# Mutating a nanobody against Helicobacter pylori beta-lactamase

The starting design is a 123-residue nanobody that modelling cannot place reliably on its target, beta-lactamase from Helicobacter pylori. Every structure and binding effect described here is computed rather than measured.

Starting design: EVQLLESGGGEVQPGGSLRLSCAASGFNFHLASLSWYRQAPGKQREWVSVIAAYLRIKYAESVKGRFTISRDNAKNTLYLQMSSLRAEDTAVYYCAKFPFGSSNYGEDSVDYWGQGTLVTVKP

Target: MASQTPKELVDLGMLSYGKQDFSKARKYFERACNLNYGGGCGALGDLYDDGKGVEKNLTKAAYLYSKACELKESFGCGALAVLYINGQGVEKNLTKADQYISKACKLGDQEACEVLKEK

Predicted structure:
Amino acid sequence: MASQTPKELVDLGMLSYGKQDFSKARKYFERACNLNYGGGCGALGDLYDDGKGVEKNLTKAAYLYSKACELKESFGCGALAVLYINGQGVEKNLTKADQYISKACKLGDQEACEVLKEK
Amino acid sequence: EVQLLESGGGEVQPGGSLRLSCAASGFNFHLASLSWYRQAPGKQREWVSVIAAYLRIKYAESVKGRFTISRDNAKNTLYLQMSSLRAEDTAVYYCAKFPFGSSNYGEDSVDYWGQGTLVTVKP
């Protein structure tokens, strides 16, 4: 049978997430991320960040957000910036946080853009 | 399921202090932007303060210097430390959650509301 697209996998993952079937959501997001789809990596990172469907792991969340950001997903850039602000899964680093906020803004994160205007 | 549960309301003398809490569950708390709103009897609900995921903080002019918003991401809890309370601060206080990446913290952009906690400042 033809494989599902990465977008379809994330849509199925989000549907499963909405039903609180986090184990199924994780599997769909993993498949999308393994296909180098930033939305899948960001969503998978969110599950590790909150410990839904997996044991909470902020180091792995940071890795997945970084991969999502590299794949041009603004959510990944923004989430990674938050981890650097708080020192969660990475050492606190406000300079790196500002760099990731800038990337998130350029990718369409309006809140990140507002933060930069105040600098 | 997203839940926002406020507590810490009560009666207080003018000039007194209260600390409100909003216990959150069902979402990735540290990625959310969060607000306090309040509604006095017979009035429209009004914005009080916001703390964004990126830690941007803003206050309504009427509470600046008296109220402090904060969050504890380890406990999934939003706080409002209120001091120098006045009769016009009497209201039901609500916590509110916004979608990640929202730049509009207006009431219409709120995802989820708490049930509220009553603060009464005695005459």

Numbering is sequential along each chain, without an antibody scheme. All mutations are in the binder, and each mutant is made from and compared with the incumbent, the best design so far.

## Mutant 1

Problem: Does Asn28Thr/His30Ser reduce the binder's hold on the target?

Solution: Yes, the predicted hold is reduced. Both CDR1 positions receive small hydroxyl side chains, replacing an amide and an imidazole ring. Neither design has a dependable placement, so contacts cannot explain the loss.

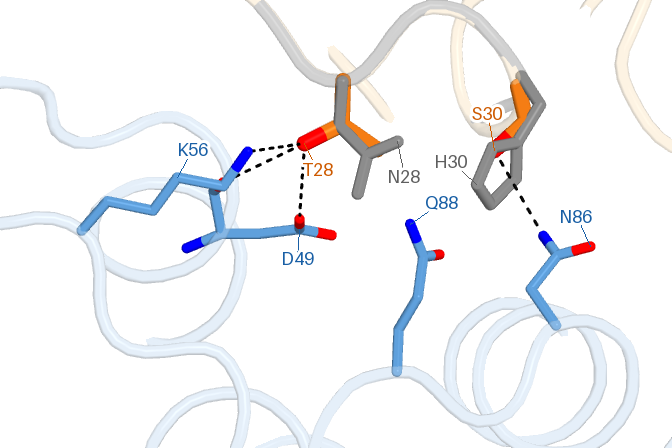
Asn28Thr/His30Ser, with the old binder overlaid on the new pose, old side chains gray, new ones orange, and target Asp49, Asn86 and Gln88 blue. In every panel, a dashed line is a polar contact in that particular model; the text counts only contacts that most of the models share.

## Mutant 2

Problem: What is the binding verdict on Asn28Glu/Leu31Phe?

Solution: Unfavorable: weaker predicted binding. CDR1 gains a negative charge and an aromatic ring, but the binder's position stays uncertain, and neither mutation can be blamed alone.

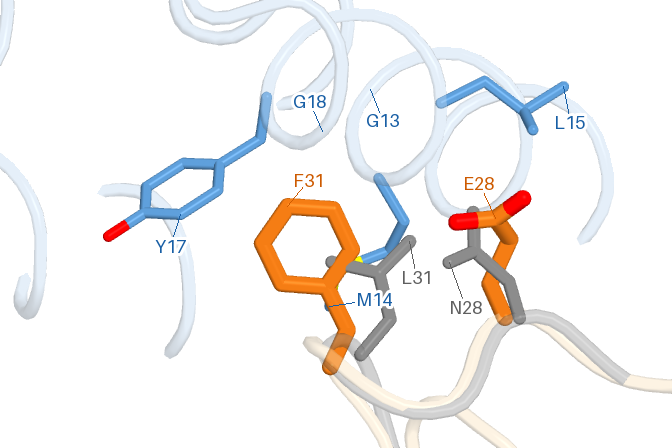
Asn28Glu/Leu31Phe with target Met14, Leu15 and Tyr17, the old binder overlaid on the new pose.

## Mutant 3

Problem: Is the Asn28His mutant a weaker or stronger partner for the target?

Solution: Weaker, the prediction suggests. Histidine can hydrogen-bond like asparagine but brings more bulk to CDR1. No trustworthy interface shows whether that matters.

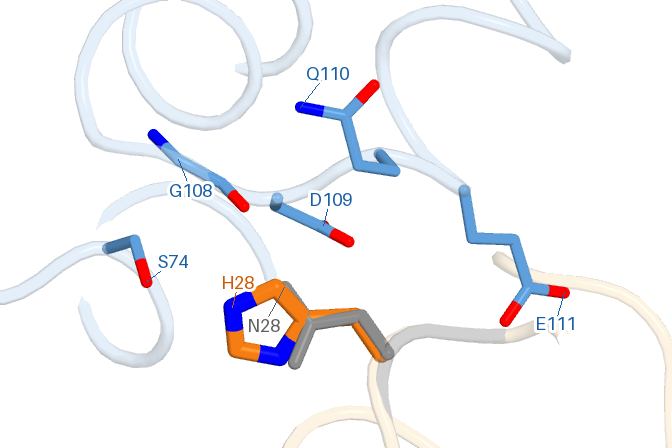
Asn28His with target Asp109, Gln110 and Glu111, the old binder overlaid on the new pose.

## Mutant 4

Problem: Does Tyr54Arg/Leu55Ile compromise binding?

Solution: Yes, predicted binding is compromised. CDR2 trades an aromatic ring for a flexible positive side chain, and leucine for its isomer. The docking remains unresolved, as does the cause.

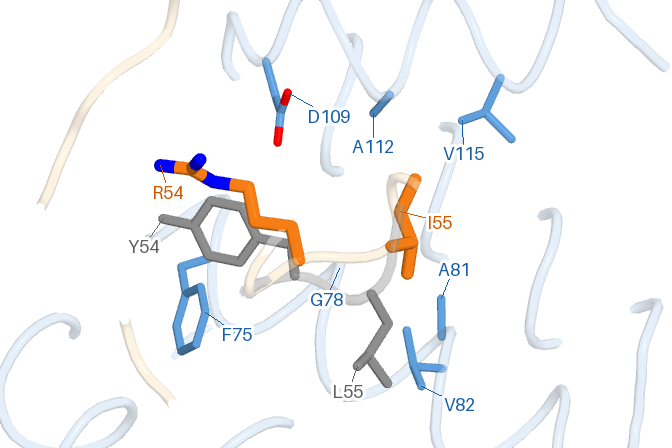
Tyr54Arg/Leu55Ile with target Phe75, Val82 and Asp109, the old binder overlaid on the new pose.

## Mutant 5

Problem: Does Ala53Trp/Tyr54Ile loosen the binder's hold?

Solution: Yes, the modelled hold is looser. CDR2 gains a large ring at position 53 and loses one at 54. There are no reliable contacts to interpret.

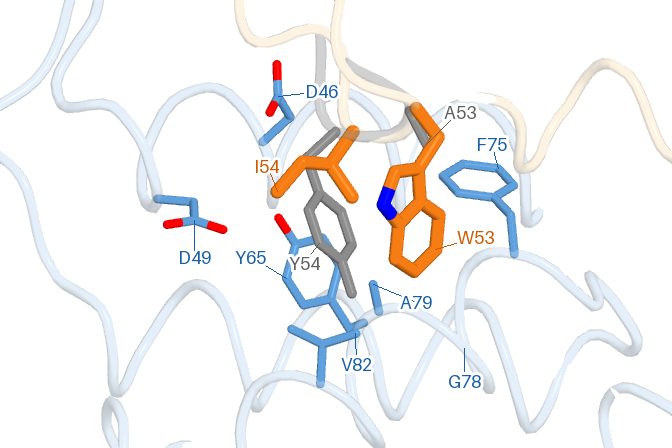
Ala53Trp/Tyr54Ile with target Tyr65, Phe75 and Val82, the old binder overlaid on the new pose.

## Mutant 6

Problem: What is the verdict on Tyr54Arg/Arg56Met?

Solution: Unfavorable: binding is computed to weaken. The pair shifts a positive charge within CDR2 and removes the tyrosine ring, again without a settled pose to explain the result. The starting design remains the incumbent.

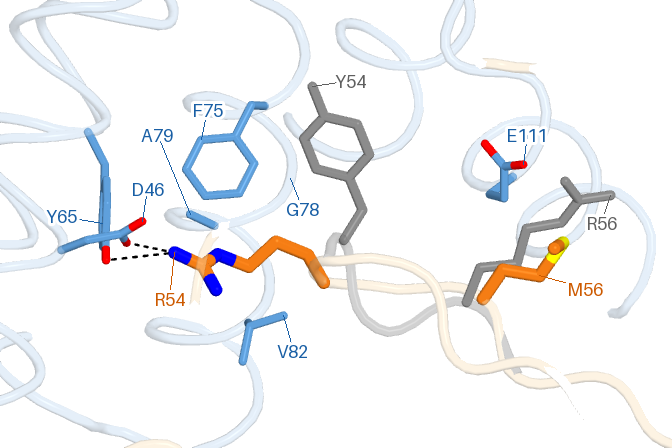
Tyr54Arg/Arg56Met with target Asp46, Phe75 and Glu111, the old binder overlaid on the new pose.

## Mutant 7

Problem: Does Gly26Asp make a weaker or stronger partner?

Solution: Stronger, by prediction, and this mutant becomes the incumbent. The binder now has a well-defined pose, with the backbone of CDR1 Asp26 hydrogen-bonded to target Lys52. Aspartate may help by restraining a loop that glycine leaves flexible, or by bringing negative charge near the lysine.

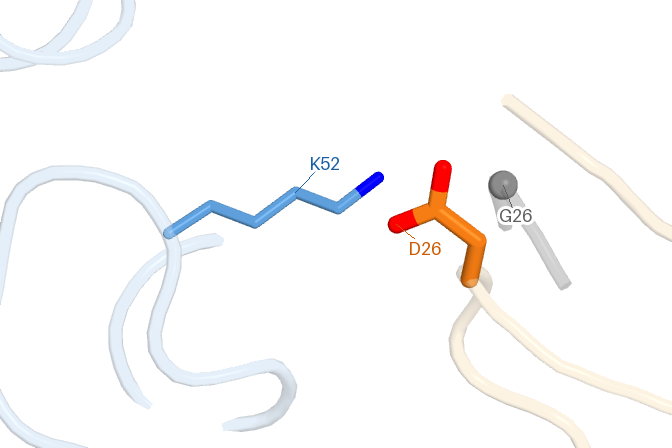
Gly26Asp with target Lys52.

## Mutant 8

Problem: On the new incumbent, does Asn28Thr/His30Ser compromise binding?

Solution: Yes, predicted binding suffers severely. In the incumbent, Asn28 hydrogen-bonds to the target's Asp46 side chain and the backbones of Asp46 and Asp50, and rests against Asp49 and Asp50. Binder His30 hydrogen-bonds to target Asp49 and touches Val82. The mutant cannot be placed reliably, plausibly because this polar network is disturbed.

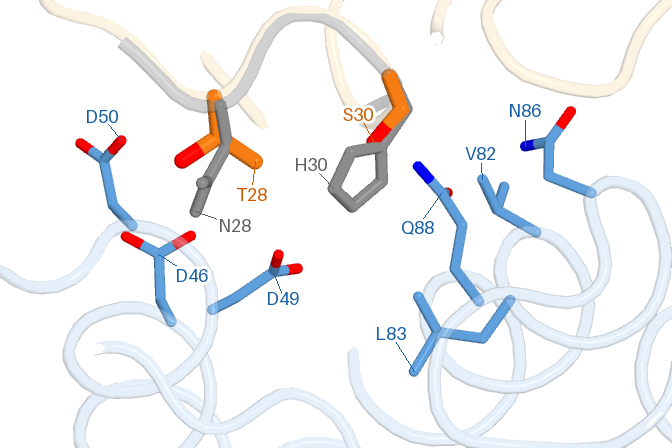
Asn28Thr/His30Ser overlaid on the earlier design's pose, with target Asp46, Asp49, Asp50 and Val82.

## Mutant 9

Problem: Does Asn28Thr alone reduce the hold?

Solution: Yes, the predicted hold is greatly reduced. The pose becomes uncertain even with binder His30 retained. Threonine is shorter and lacks the amide, so this incumbent probably depends on asparagine's bonds to target Asp46 and Asp50.

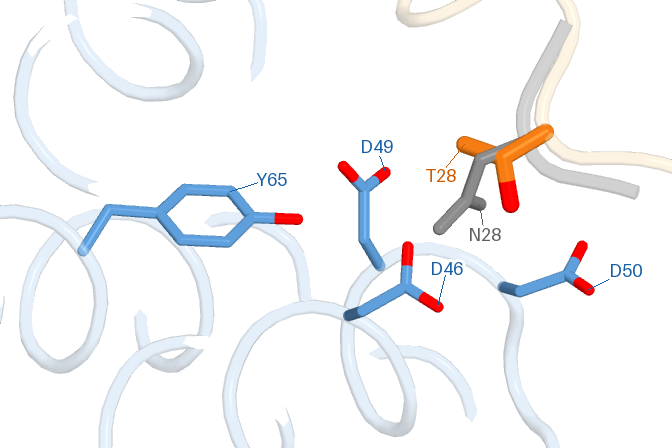
Asn28Thr with target Asp46, Asp49, Asp50 and Tyr65.

## Mutant 10

Problem: What is the binding verdict on Tyr54Phe/Tyr105Lys?

Solution: Unfavorable: far weaker predicted binding. Binder Tyr54 lies against a largely nonpolar target patch including Val82, Ile101, Ala112 and Val115, and hydrogen-bonds to Asp109. In CDR3, Tyr105 leans on and hydrogen-bonds to target Glu111. Phenylalanine lacks the hydroxyl and lysine the ring; either change might explain why the pose is lost.

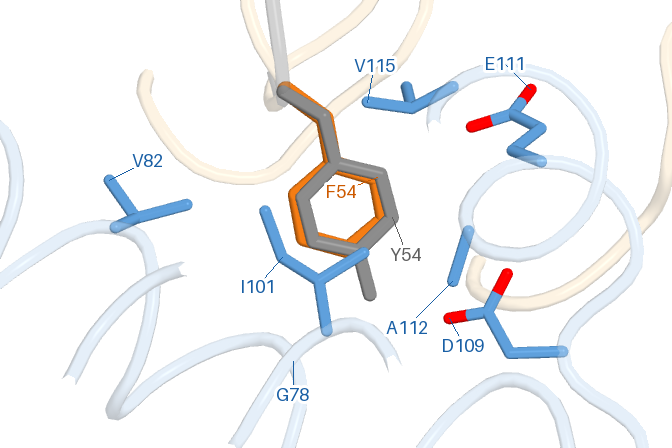
Tyr54Phe with target Val82, Ile101, Asp109 and Val115.

## Mutant 11

Problem: Is Asn28Arg/Tyr105His a weaker or stronger partner?

Solution: Much weaker, according to the prediction, with no dependable placement. Arginine complements the target's Asp46, Asp49 and Asp50 in charge but may be too long to reproduce asparagine's bonds. Histidine may fall short of target Glu111. The two effects cannot be separated.

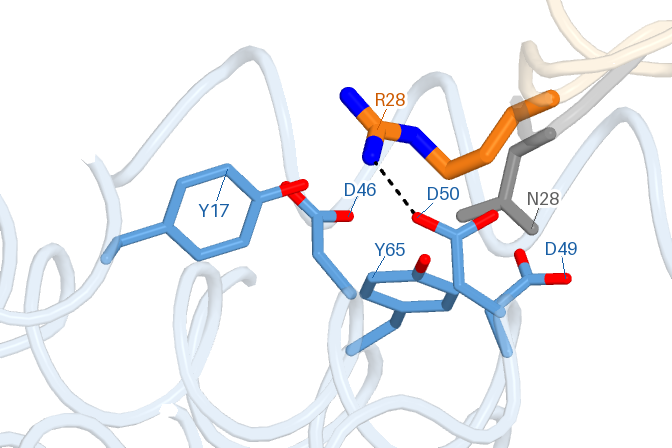
Asn28Arg with target Asp46, Asp49 and Asp50.

## Mutant 12

Problem: Does His30Tyr/Tyr105Trp compromise binding?

Solution: Yes, modelled binding drops sharply. Both positions stay aromatic but grow, and the binder no longer docks convincingly. The larger rings may disrupt the hydrogen bonds to target Asp49, Glu111 or both.

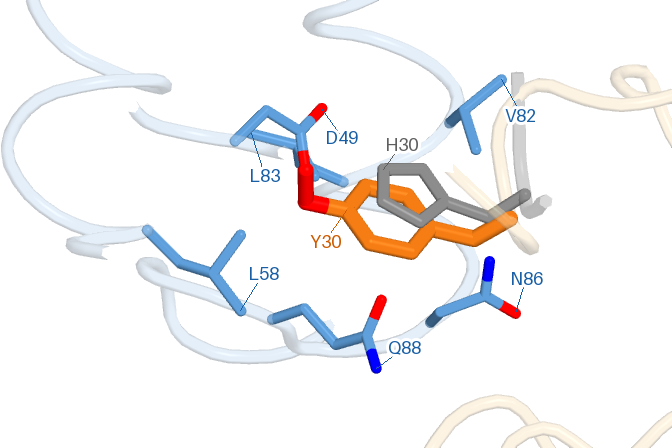
His30Tyr with target Asp49, Val82 and Gln88.

## Mutant 13

Problem: Does Asp26Asn/Asn28Pro weaken the binder's grip?

Solution: Yes, the computed grip is far weaker, and the Gly26Asp mutant remains the incumbent. Position 26 loses its charge near target Lys52, while proline constrains the backbone and cannot donate hydrogen bonds to target Asp46 or Asp50. Either could account for the now uncertain pose.

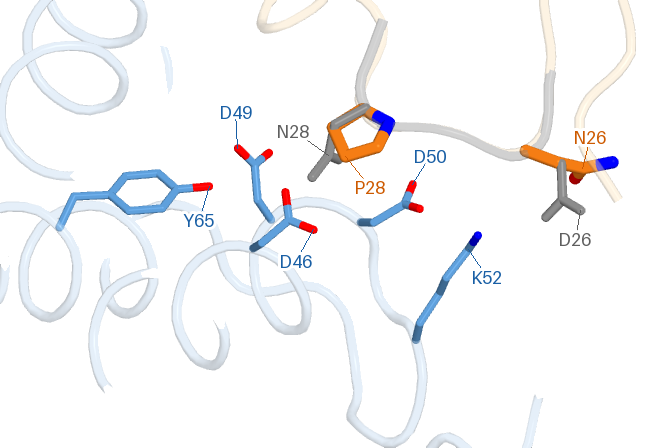
Asp26Asn/Asn28Pro overlaid on the earlier design's pose, with target Asp46, Asp50 and Lys52.

## Mutant 14

Problem: What is the verdict on Ala52Thr/Leu55Gly?

Solution: Favorable: far stronger predicted binding, and both CDR2 mutations carry forward. Binder Ala52 has no consistent target contact, whereas Thr52 touches and hydrogen-bonds to target Glu111. Binder Leu55 rests on target Ile85, a contact glycine gives up. The new hydroxyl may outweigh that loss, or glycine may let the loop settle better; neither is tested alone.

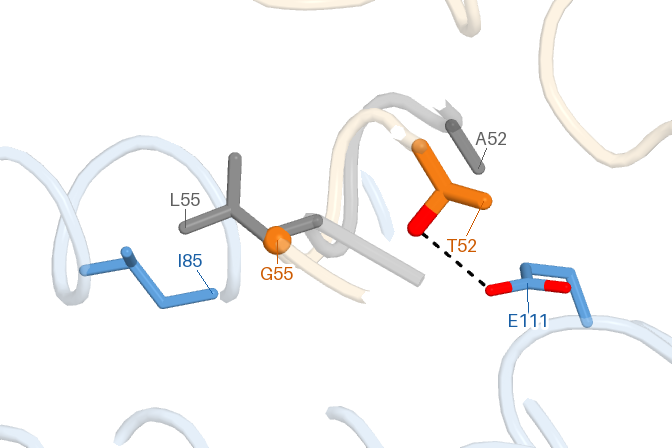
Ala52Thr/Leu55Gly with target Ile85 and Glu111.

## Mutant 15

Problem: Does Asn28Thr/Ser103Gly make a weaker or stronger partner?

Solution: Stronger, the modelling indicates, and both mutations are kept. Binder Thr28 still hydrogen-bonds to target Asp46 and rests against Asp49 and Asp50, but loses asparagine's bonds to the target backbone. In CDR3, Ser103 sits against target Gln110, while Gly103 only grazes Gln110 and Glu111. Elsewhere, binder His30 gains a hydrogen bond to target Gln88, and binder Lys58 a salt bridge to target Glu118.

Asn28Thr alone is very damaging in mutant 9. The altered CDR2 or Gly103 may make it tolerable here, so the gain cannot be credited to threonine.

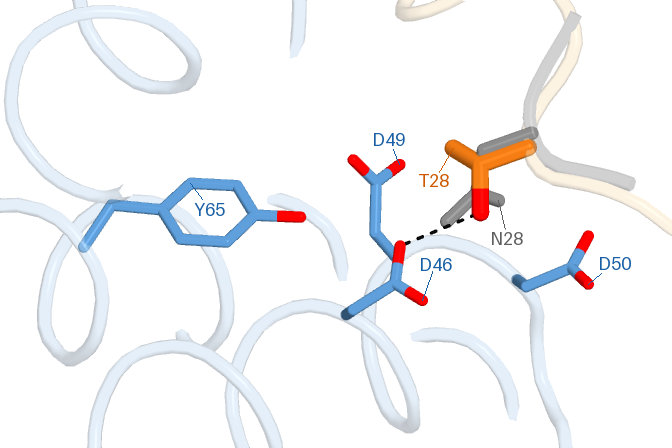
Asn28Thr with target Asp46, Asp49, Asp50 and Tyr65.

## The resulting design

Mutant 15 ranks best overall, with far stronger predicted binding than the start. It carries Gly26Asp/Asn28Thr/Ala52Thr/Leu55Gly/Ser103Gly.

Final design: EVQLLESGGGEVQPGGSLRLSCAASDFTFHLASLSWYRQAPGKQREWVSVITAYGRIKYAESVKGRFTISRDNAKNTLYLQMSSLRAEDTAVYYCAKFPFGSGNYGEDSVDYWGQGTLVTVKP

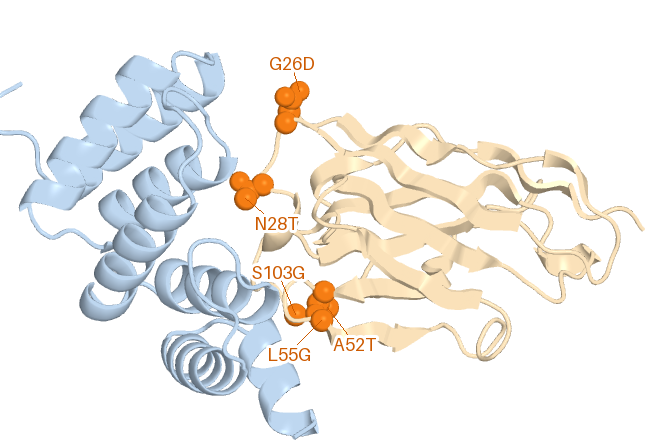
The whole final complex, target pale blue and binder pale orange, with side chains that differ from the start as orange spheres.

## What this target wants

The predictions favor nonpolar packing on the target's helices, flanked by polar partners for its acidic residues. Binder Leu31 and Phe100 cover target Phe75 and Val82, while binder Tyr54 combines a broadly packed ring with a hydrogen bond to target Asp109.

In CDR1, they favor aspartate at 26, which forms a salt bridge with target Lys52 in the final design. Position 28 suits a compact hydrogen-bonding side chain facing target Asp46, and histidine at 30 reaches target Asp49 and Gln88.

On the other flank, target Glu111 hydrogen-bonds with binder Thr52, Tyr105 and the Gly101 backbone. Positive side chains suit binder positions 56 and 58: arginine pairs with target Glu111 and Glu118, and lysine with Glu118. Glycine is acceptable at binder positions 55 and 103.

The predictions disfavor bulky residues or proline at binder position 28, and threonine there depends on context. Mutants replacing binder His30, Leu31, Tyr54, Arg56 or Tyr105 also fare worse, although each carries a second mutation that may share the blame.